# Side-chain edits to a minibinder against Neisseria RodA

A loop phenylalanine stands out at this site on the Neisseria rod shape-determining protein RodA, offering an aromatic ring on a surface rich in aliphatic and charged side chains.

Target sequence, possibly a single domain: MKITENHLAEATSFFSSSQGILQIGEQTYSEPICWQDGKISIVPQATIGELNEQIFISAIEAAENHPEVIIIGTGAKQQFMHPKIAAALSTYGVGLECMNTASACRTLVLLQGEGRSTWAWLWP

Starting 67-residue minibinder: SRRMRIARAALAEQKRELSPEDYRRYVAQLRRPFRGGRLGRILAIGMFGPDPELLEALDEYFREEAQ

Predicted structure:
């Protein structure tokens, strides 16, 4: 019998969002979180409108490596950030993509399945 | 064409629900995934699901809109 080691070894954290609750792997979160390739921290900004570019720049500068794109899960409905934030991130070679949180979860699973670095800010 | 109808139908809900300014931002945001190769394809699948006919229709739509 062969368990496909690559599927198990490449199995990544499960992401989903339902009814204001994020599930990442076996853990659940009811508050906004930041995911950086396995590191989870609590995001103190209750709404996406409280974000500025410095929040993302500080994370990029503190990290040894950064992703091709940062994914923003904006909650149940699509929301947008001030364009200056994406412009600031582009000078570091980092994209910014906003989508509702369910879509963000799907995107993160797909990115991980490709072996890509994954960073996300997710509002439940 | 059929693809253009499919693409317009896929965007119709957001066009109806978003303010004109936010819809412009939504469409502008979408152009990047459909222009960005493999990463862009992943982003598009995350946003719209994996249906290849839908994704090809949107890809064609945004190429024509860019002209």
């Amino acid at each position: 019998m062969k368990i496909t080691e690559n599927h198990l070894a490449e199995a990544t954290s499960f992401f989903s969002s339902s009814q204001g609750i994020l599930q990442i792997g076996e853990q659940t979160y009811s508050e906004p979180i930041c995911w950086q390739d396995g590191k989870i921290s609590i995001v103190p900004q209750a709404t996406i409108g409280e974000l500025n570019e410095q929040i993302f720049i500080s994370a990029i500068e503190a990290a040894e490596n950064h992703p091709e794109v940062i994914i923003i899960g904006t909650g149940a409905k699509q929301q947008f950030m001030h364009p200056k934030i994406a412009a600031a991130l582009s000078t570091y070679g980092v994209g910014l993509e906003c989508m509702n949180t369910a879509s963000a979860c799907r995107t993160l699973v797909l990115l991980q399945g490709e072996g890509r670095s994954t960073w996300a800010w997710l509002w439940p | 064409s059929r693809r253009m109808r499919i693409a317009r139908a896929a965007l119709a809900e957001q066009k109806r629900e978003l303010s004109p300014e936010d819809y412009r931002r939504y469409v502008a945001q979408l152009r990047r995934p459909f222009r960005g190769g493999r990463l862009g394809r992943i982003l598009a699948i995350g946003m719209f699901g994996p249906d290849p006919e839908l994704l090809e229709a949107l890809d064609e739509y945004f190429r024509e809109e860019a002209q």

Every structure and binding effect described here is computed, not measured.

At the start, the binder's Leu18, Asp22, Arg25 and Tyr26 gather around RodA's Phe80. Gln29 and Arg32 in binder helix 2 hydrogen-bond to the target's backbone, while helix 3 lies against the target helix running through Arg106, Leu110 and Glu114. Throughout, residues numbered 68 or higher are RodA's, and lower numbers are the binder's. Each mutant is made from the current lead, initially the starting design, and compared with it.

## D22Y+Y26F+L39F

D22Y+Y26F+L39F is predicted to weaken binding greatly. Asp22 and Tyr26 originally touch Phe80, and Leu39 rests on Glu68 and Val69. The mutant cannot be placed reliably, so the damage could lie at either patch.

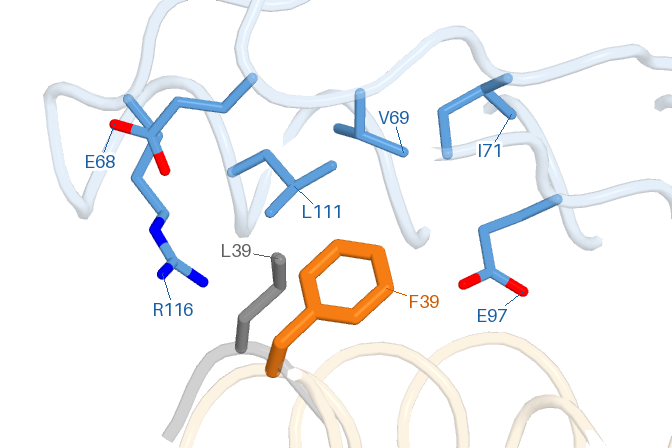
Close-up of L39F near Glu68, Val69 and Arg116, with the old side chain gray, the new one orange and target residues blue. Each close-up shows one of several predicted models, with close polar atoms joined by dashes; the text counts only contacts that most of the models share.

## R25Q+L43F+G46D

The calculation strongly disfavors R25Q+L43F+G46D, and no dependable complex emerges. In the current lead, Arg25 contacts Phe80, Leu43 contacts Glu97, and the Gly46 backbone hydrogen-bonds to Arg106. Aspartate might crowd that close approach, though its effect is not isolated.

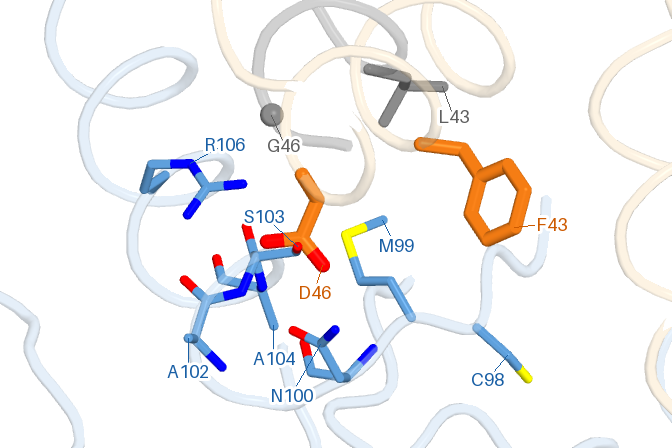
G46D and L43F laid onto the earlier pose, near target Met99, Ser103 and Arg106.

## L39A

For L39A, the predicted effect is negative. Leu39 reaches from helix 3 to Glu68 and Val69, and with alanine the binder's position becomes uncertain. A methyl group is probably too short to cover this patch.

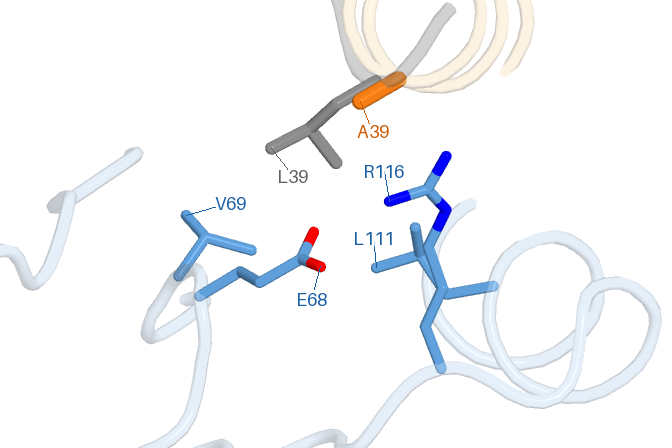
L39A beside target Glu68, Val69, Leu111 and Arg116.

## D22R+R32Y+G46A

D22R+R32Y+G46A is computed to be highly unfavorable and yields no convincing pose. Tyrosine cannot reproduce Arg32's salt bridge to Glu97, alanine adds bulk where Gly46 meets Arg106, and position 22 reverses its charge beside Phe80. Any of these could contribute.

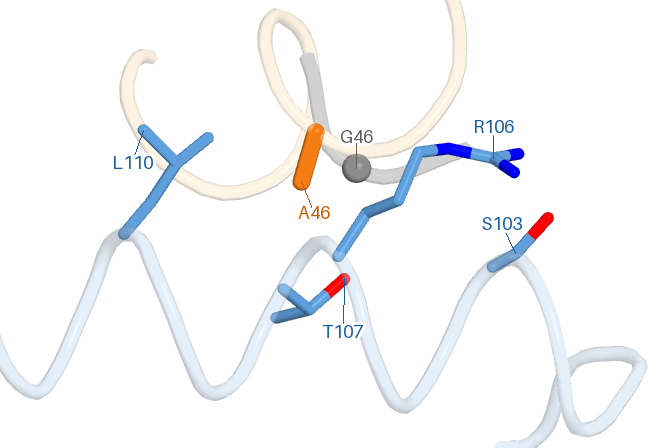
G46A with target Ser103, Arg106, Thr107 and Leu110.

## L43R

L43R is predicted to impair binding. Like leucine, arginine leans on Glu97, but it forms no salt bridge there. Gly46 gains a backbone hydrogen bond to Ser103, while Arg32 loses its bond to the Leu96 backbone, Leu18 leaves Phe80, and Ile42 leaves Arg116. Accommodating the charge may shift the binder.

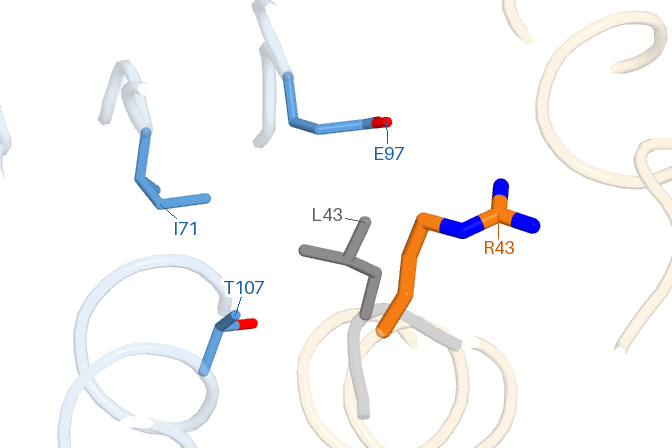
L43R among target Ile71, Glu97 and Thr107.

## L39I+L43M+I45M

Predicted binding is essentially unchanged by L39I+L43M+I45M, so these helix 3 edits are not kept. Met43 adds Val69, Ile71 and Thr107 to the Glu97 contact, Ile39 trades Val69 for Arg116, and Met45 stays on Leu110. Losing the Arg32 bond to Leu96 and the Ile42 contact with Arg116 may offset the broader packing.

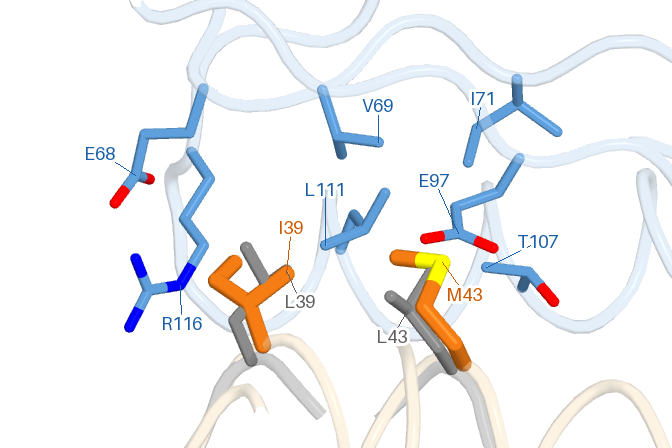
L43M and L39I with target Glu68, Val69, Ile71, Glu97, Thr107 and Arg116.

## R25A+Y26T+I42N

R25A+Y26T+I42N has a large negative predicted effect, with no reliable placement. Two side chains on Phe80 shrink, and a polar amide replaces Ile42, which nestles among Leu110, Leu111, Glu114 and Arg116. Both patches plausibly lose hydrophobic contact.

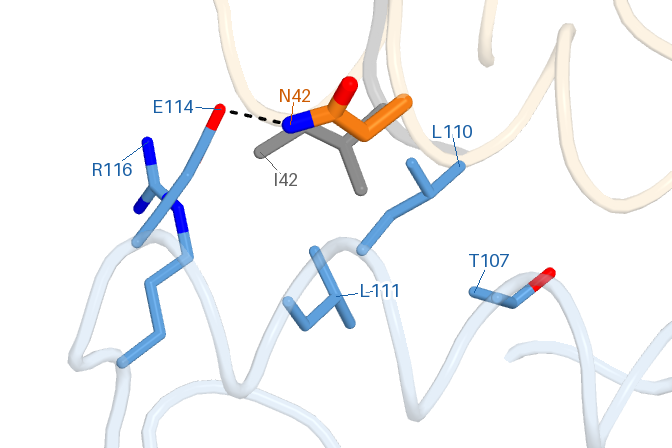
I42N facing target Leu110, Leu111, Glu114 and Arg116.

## L18I

L18I is computed to be roughly neutral and is not carried forward. Either isomer reaches Phe80 from this binder loop. Asp22 loses its contact with the ring, apparently at little cost.

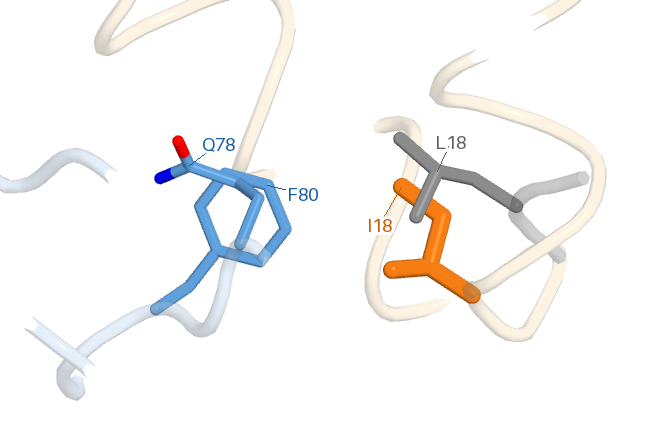
L18I next to target Gln78 and Phe80.

## D22N+R32A+R38I

D22N+R32A+R38I is predicted to impair binding severely, leaving the binding mode unresolved. Besides altering a neighbor of Phe80, it removes the arginines that pair with Glu97 and Glu114. Lost charge pairing is a reasonable explanation, though neither bridge is tested alone.

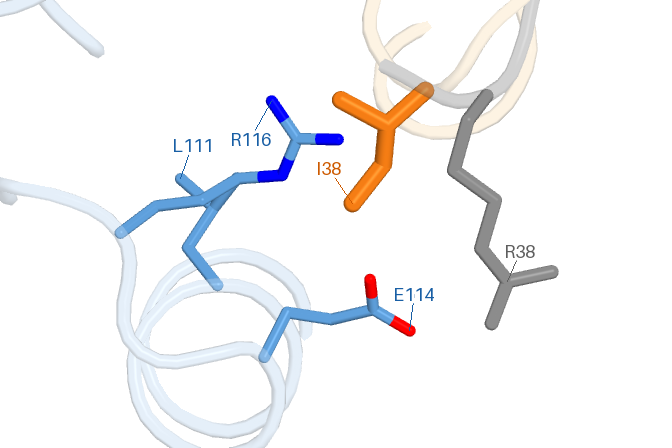
R38I superimposed on the earlier pose, near target Leu111, Glu114 and Arg116.

## G46T

G46T alone is strongly disfavored by the calculation. Glycine brings the helix 3 backbone within hydrogen-bonding distance of Arg106, whereas threonine gives no trustworthy complex. There is probably no room for a side chain, which also fits the mutants containing Asp46 and Ala46.

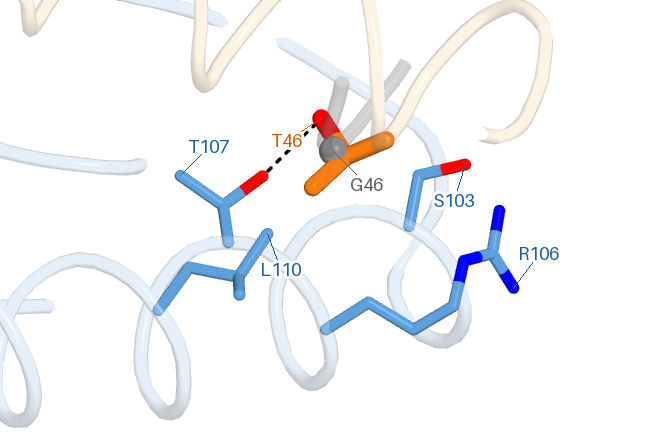
G46T against target Ser103, Arg106, Thr107 and Leu110.

## D22S+Q29M+R38I

The predicted effect of D22S+Q29M+R38I is sharply negative, and the pose is uncertain. Methionine lacks the amide with which Gln29 bonds to the Cys98 backbone, isoleucine cannot pair with Glu114, and serine offers Phe80 less surface. Their contributions cannot be separated.

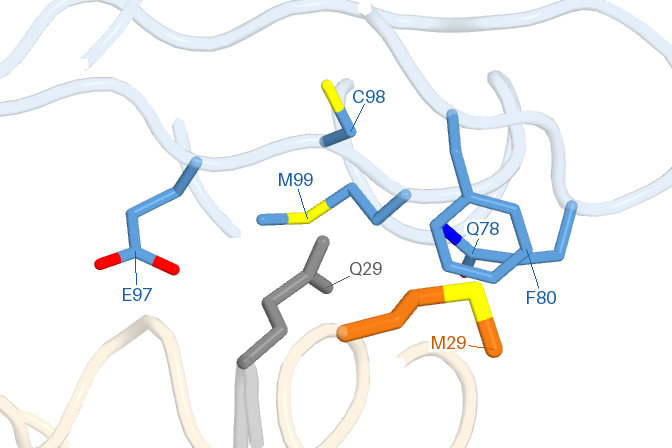
Q29M laid onto the earlier pose, with target Gln78, Glu97 and Cys98.

## L18Q+P50D+E64R

L18Q+P50D+E64R is predicted to strengthen binding and becomes the current lead. Gln18 touches Phe80 as leucine does, and Met47 gains a contact with Glu97. Neither loop position 50 nor position 64 in helix 4 touches RodA consistently, before or after. The contacts do not clearly explain the gain or single out an edit.

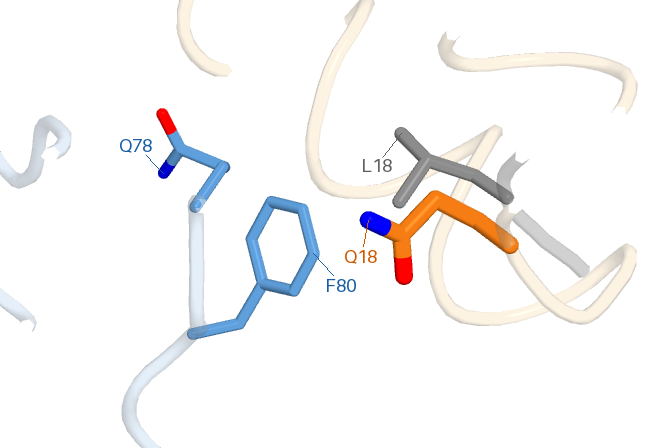
L18Q beside target Gln78 and Phe80.

## I42D

I42D is computed to be very unfavorable, and the binder no longer docks convincingly. Isoleucine covers Leu110 and Leu111 and also touches Glu114 and Arg116. A carboxylate is probably costly to bury against the leucines and may repel Glu114.

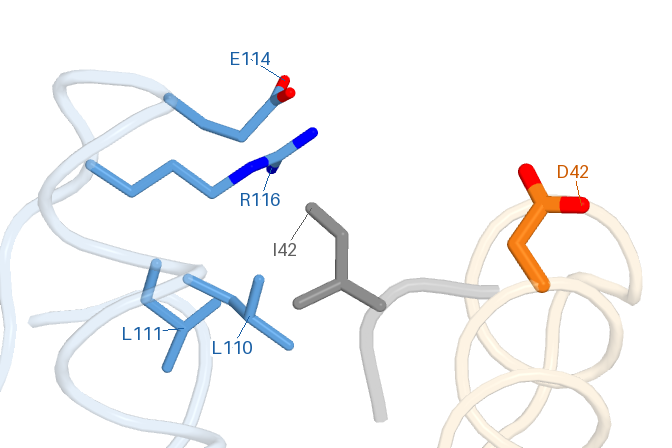
I42D overlaid on the earlier pose, among target Leu110, Leu111, Glu114 and Arg116.

## D22L+R32I+I42Y

The calculation heavily disfavors D22L+R32I+I42Y and finds no dependable arrangement. Position 22 turns hydrophobic beside Phe80, Arg32's charge pairing with Glu97 is removed, and tyrosine may be too bulky for Ile42's niche. No one edit can be blamed.

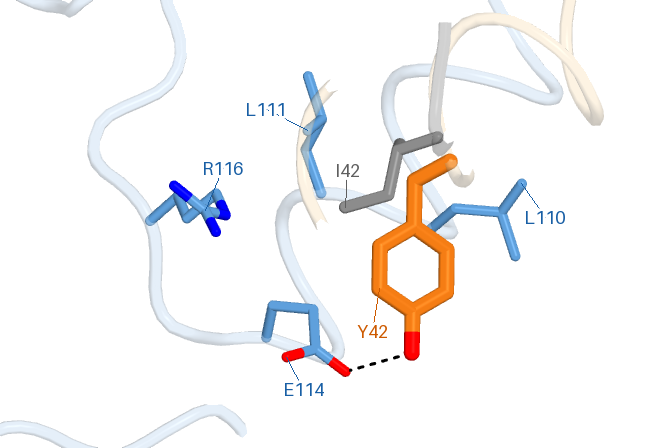
I42Y with target Leu110, Leu111, Glu114 and Arg116.

## L43Q

L43Q is predicted to weaken binding drastically. Leu43 rests on Glu97, with Ile71 nearby, and the glutamine mutant has no well-defined pose. The position seems to need aliphatic surface, which methionine supplies and arginine's longer stem may partly provide.

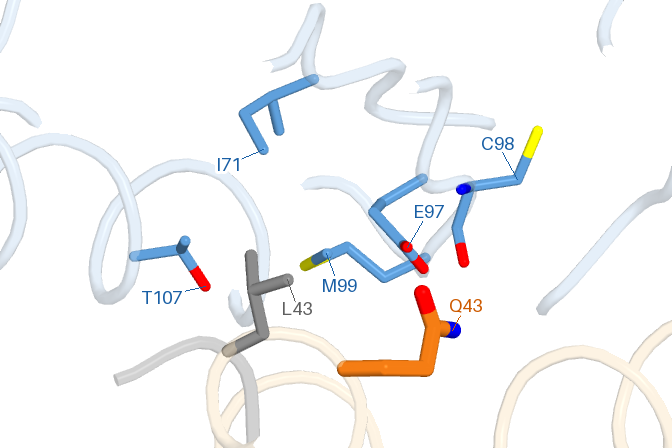
L43Q placed on the earlier pose, near target Ile71, Glu97 and Thr107.

## I42L+L43Y+G46F

For I42L+L43Y+G46F, the predicted effect is strongly negative, with no credible complex. The edits reshape the helix 3 face that meets Leu110, Glu97 and Arg106. A ring replacing Gly46 is a likely culprit given G46T, but the other edits may also matter.

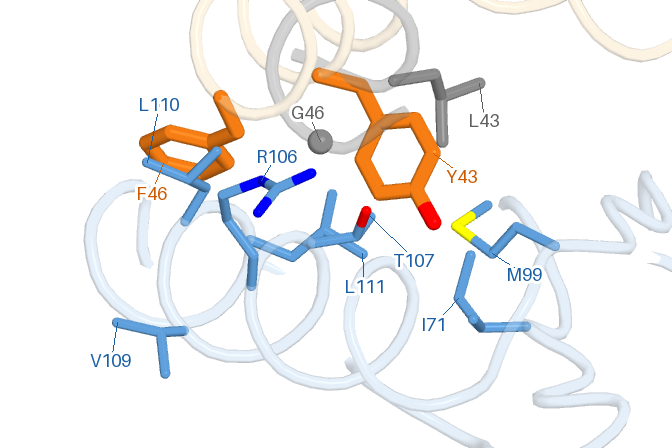
L43Y and G46F laid onto the earlier pose, near target Ile71, Met99, Arg106 and Leu110.

## Q18W+Y26R+L39M

Q18W+Y26R+L39M is computed to be unfavorable. Trp18 only grazes Phe80, Arg26 keeps Phe80 but lacks tyrosine's contact with Gln78, and Met47 leaves Glu97. Met39 adds Val69 and Leu111 to the current lead's Glu68 and Arg116 contacts, so wider packing at one spot does not guarantee an overall gain.

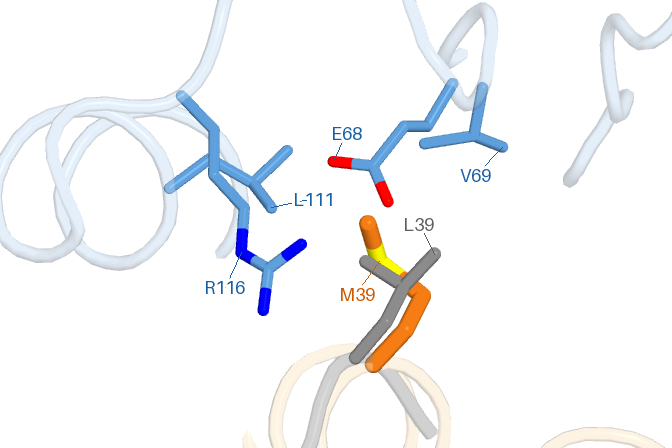
L39M among target Glu68, Val69, Leu111 and Arg116.

## P33F

P33F is predicted to improve binding greatly and becomes the current lead. Proline in helix 2 hardly reaches Glu97, whereas phenylalanine lies against both Glu97 and Met99. The ring probably fills unused space, and removing proline may also steady the helix.

Elsewhere, Gln29 gains hydrogen bonds to Gln78 and Glu97, and Asp50 now meets Arg106. Packing is lost between Gln18 and Phe80, Tyr26 and Gln78, and Arg38 and Glu114, although that last pair keeps its salt bridge.

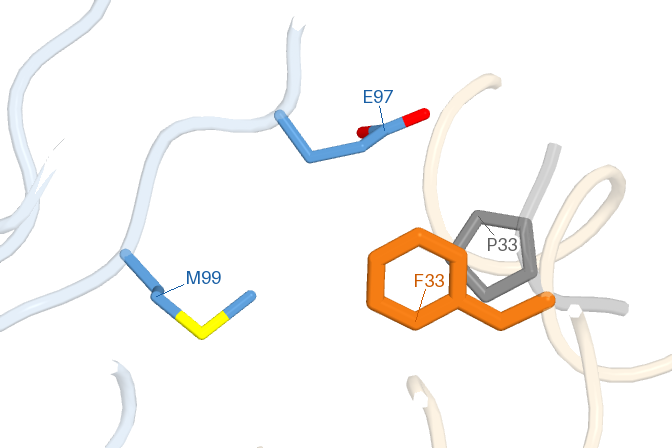
P33F against target Glu97 and Met99.

## L18Q+P33F+P50D+E64R and what RodA wants

The best design overall carries these four edits and is predicted to bind far more strongly than the start, with a confidently modelled interface.

Final sequence: SRRMRIARAALAEQKREQSPEDYRRYVAQLRRFFRGGRLGRILAIGMFGDDPELLEALDEYFRREAQ

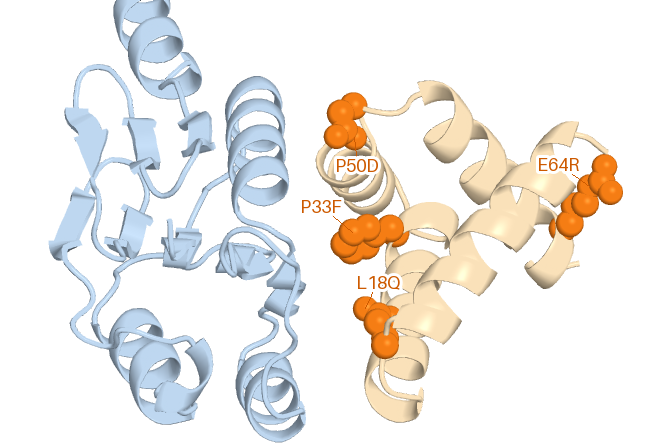
The whole final complex, with RodA pale blue, the binder pale orange and side chains that differ from the start as orange spheres.

On binder helix 2, the predictions favor phenylalanine at 33 over RodA's Glu97 and Met99, the only gain traced to a single edit. The favored design also keeps Asp22, Arg25 and Tyr26 around Phe80, a hydrogen-bonding amide at 29, and salt bridges from Arg32 to Glu97, Arg38 to Glu114 and Asp50 to Arg106. Those positions are edited only in combinations, so their individual importance is less certain.

On helix 3, the predictions favor isoleucine at 42, leucine-sized aliphatic side chains at 39 and 43, and glycine at 46. They argue against trimming 39 to alanine, putting polar or charged groups at 42 or 43, and adding bulk at 46, where the binder's backbone meets the target helix.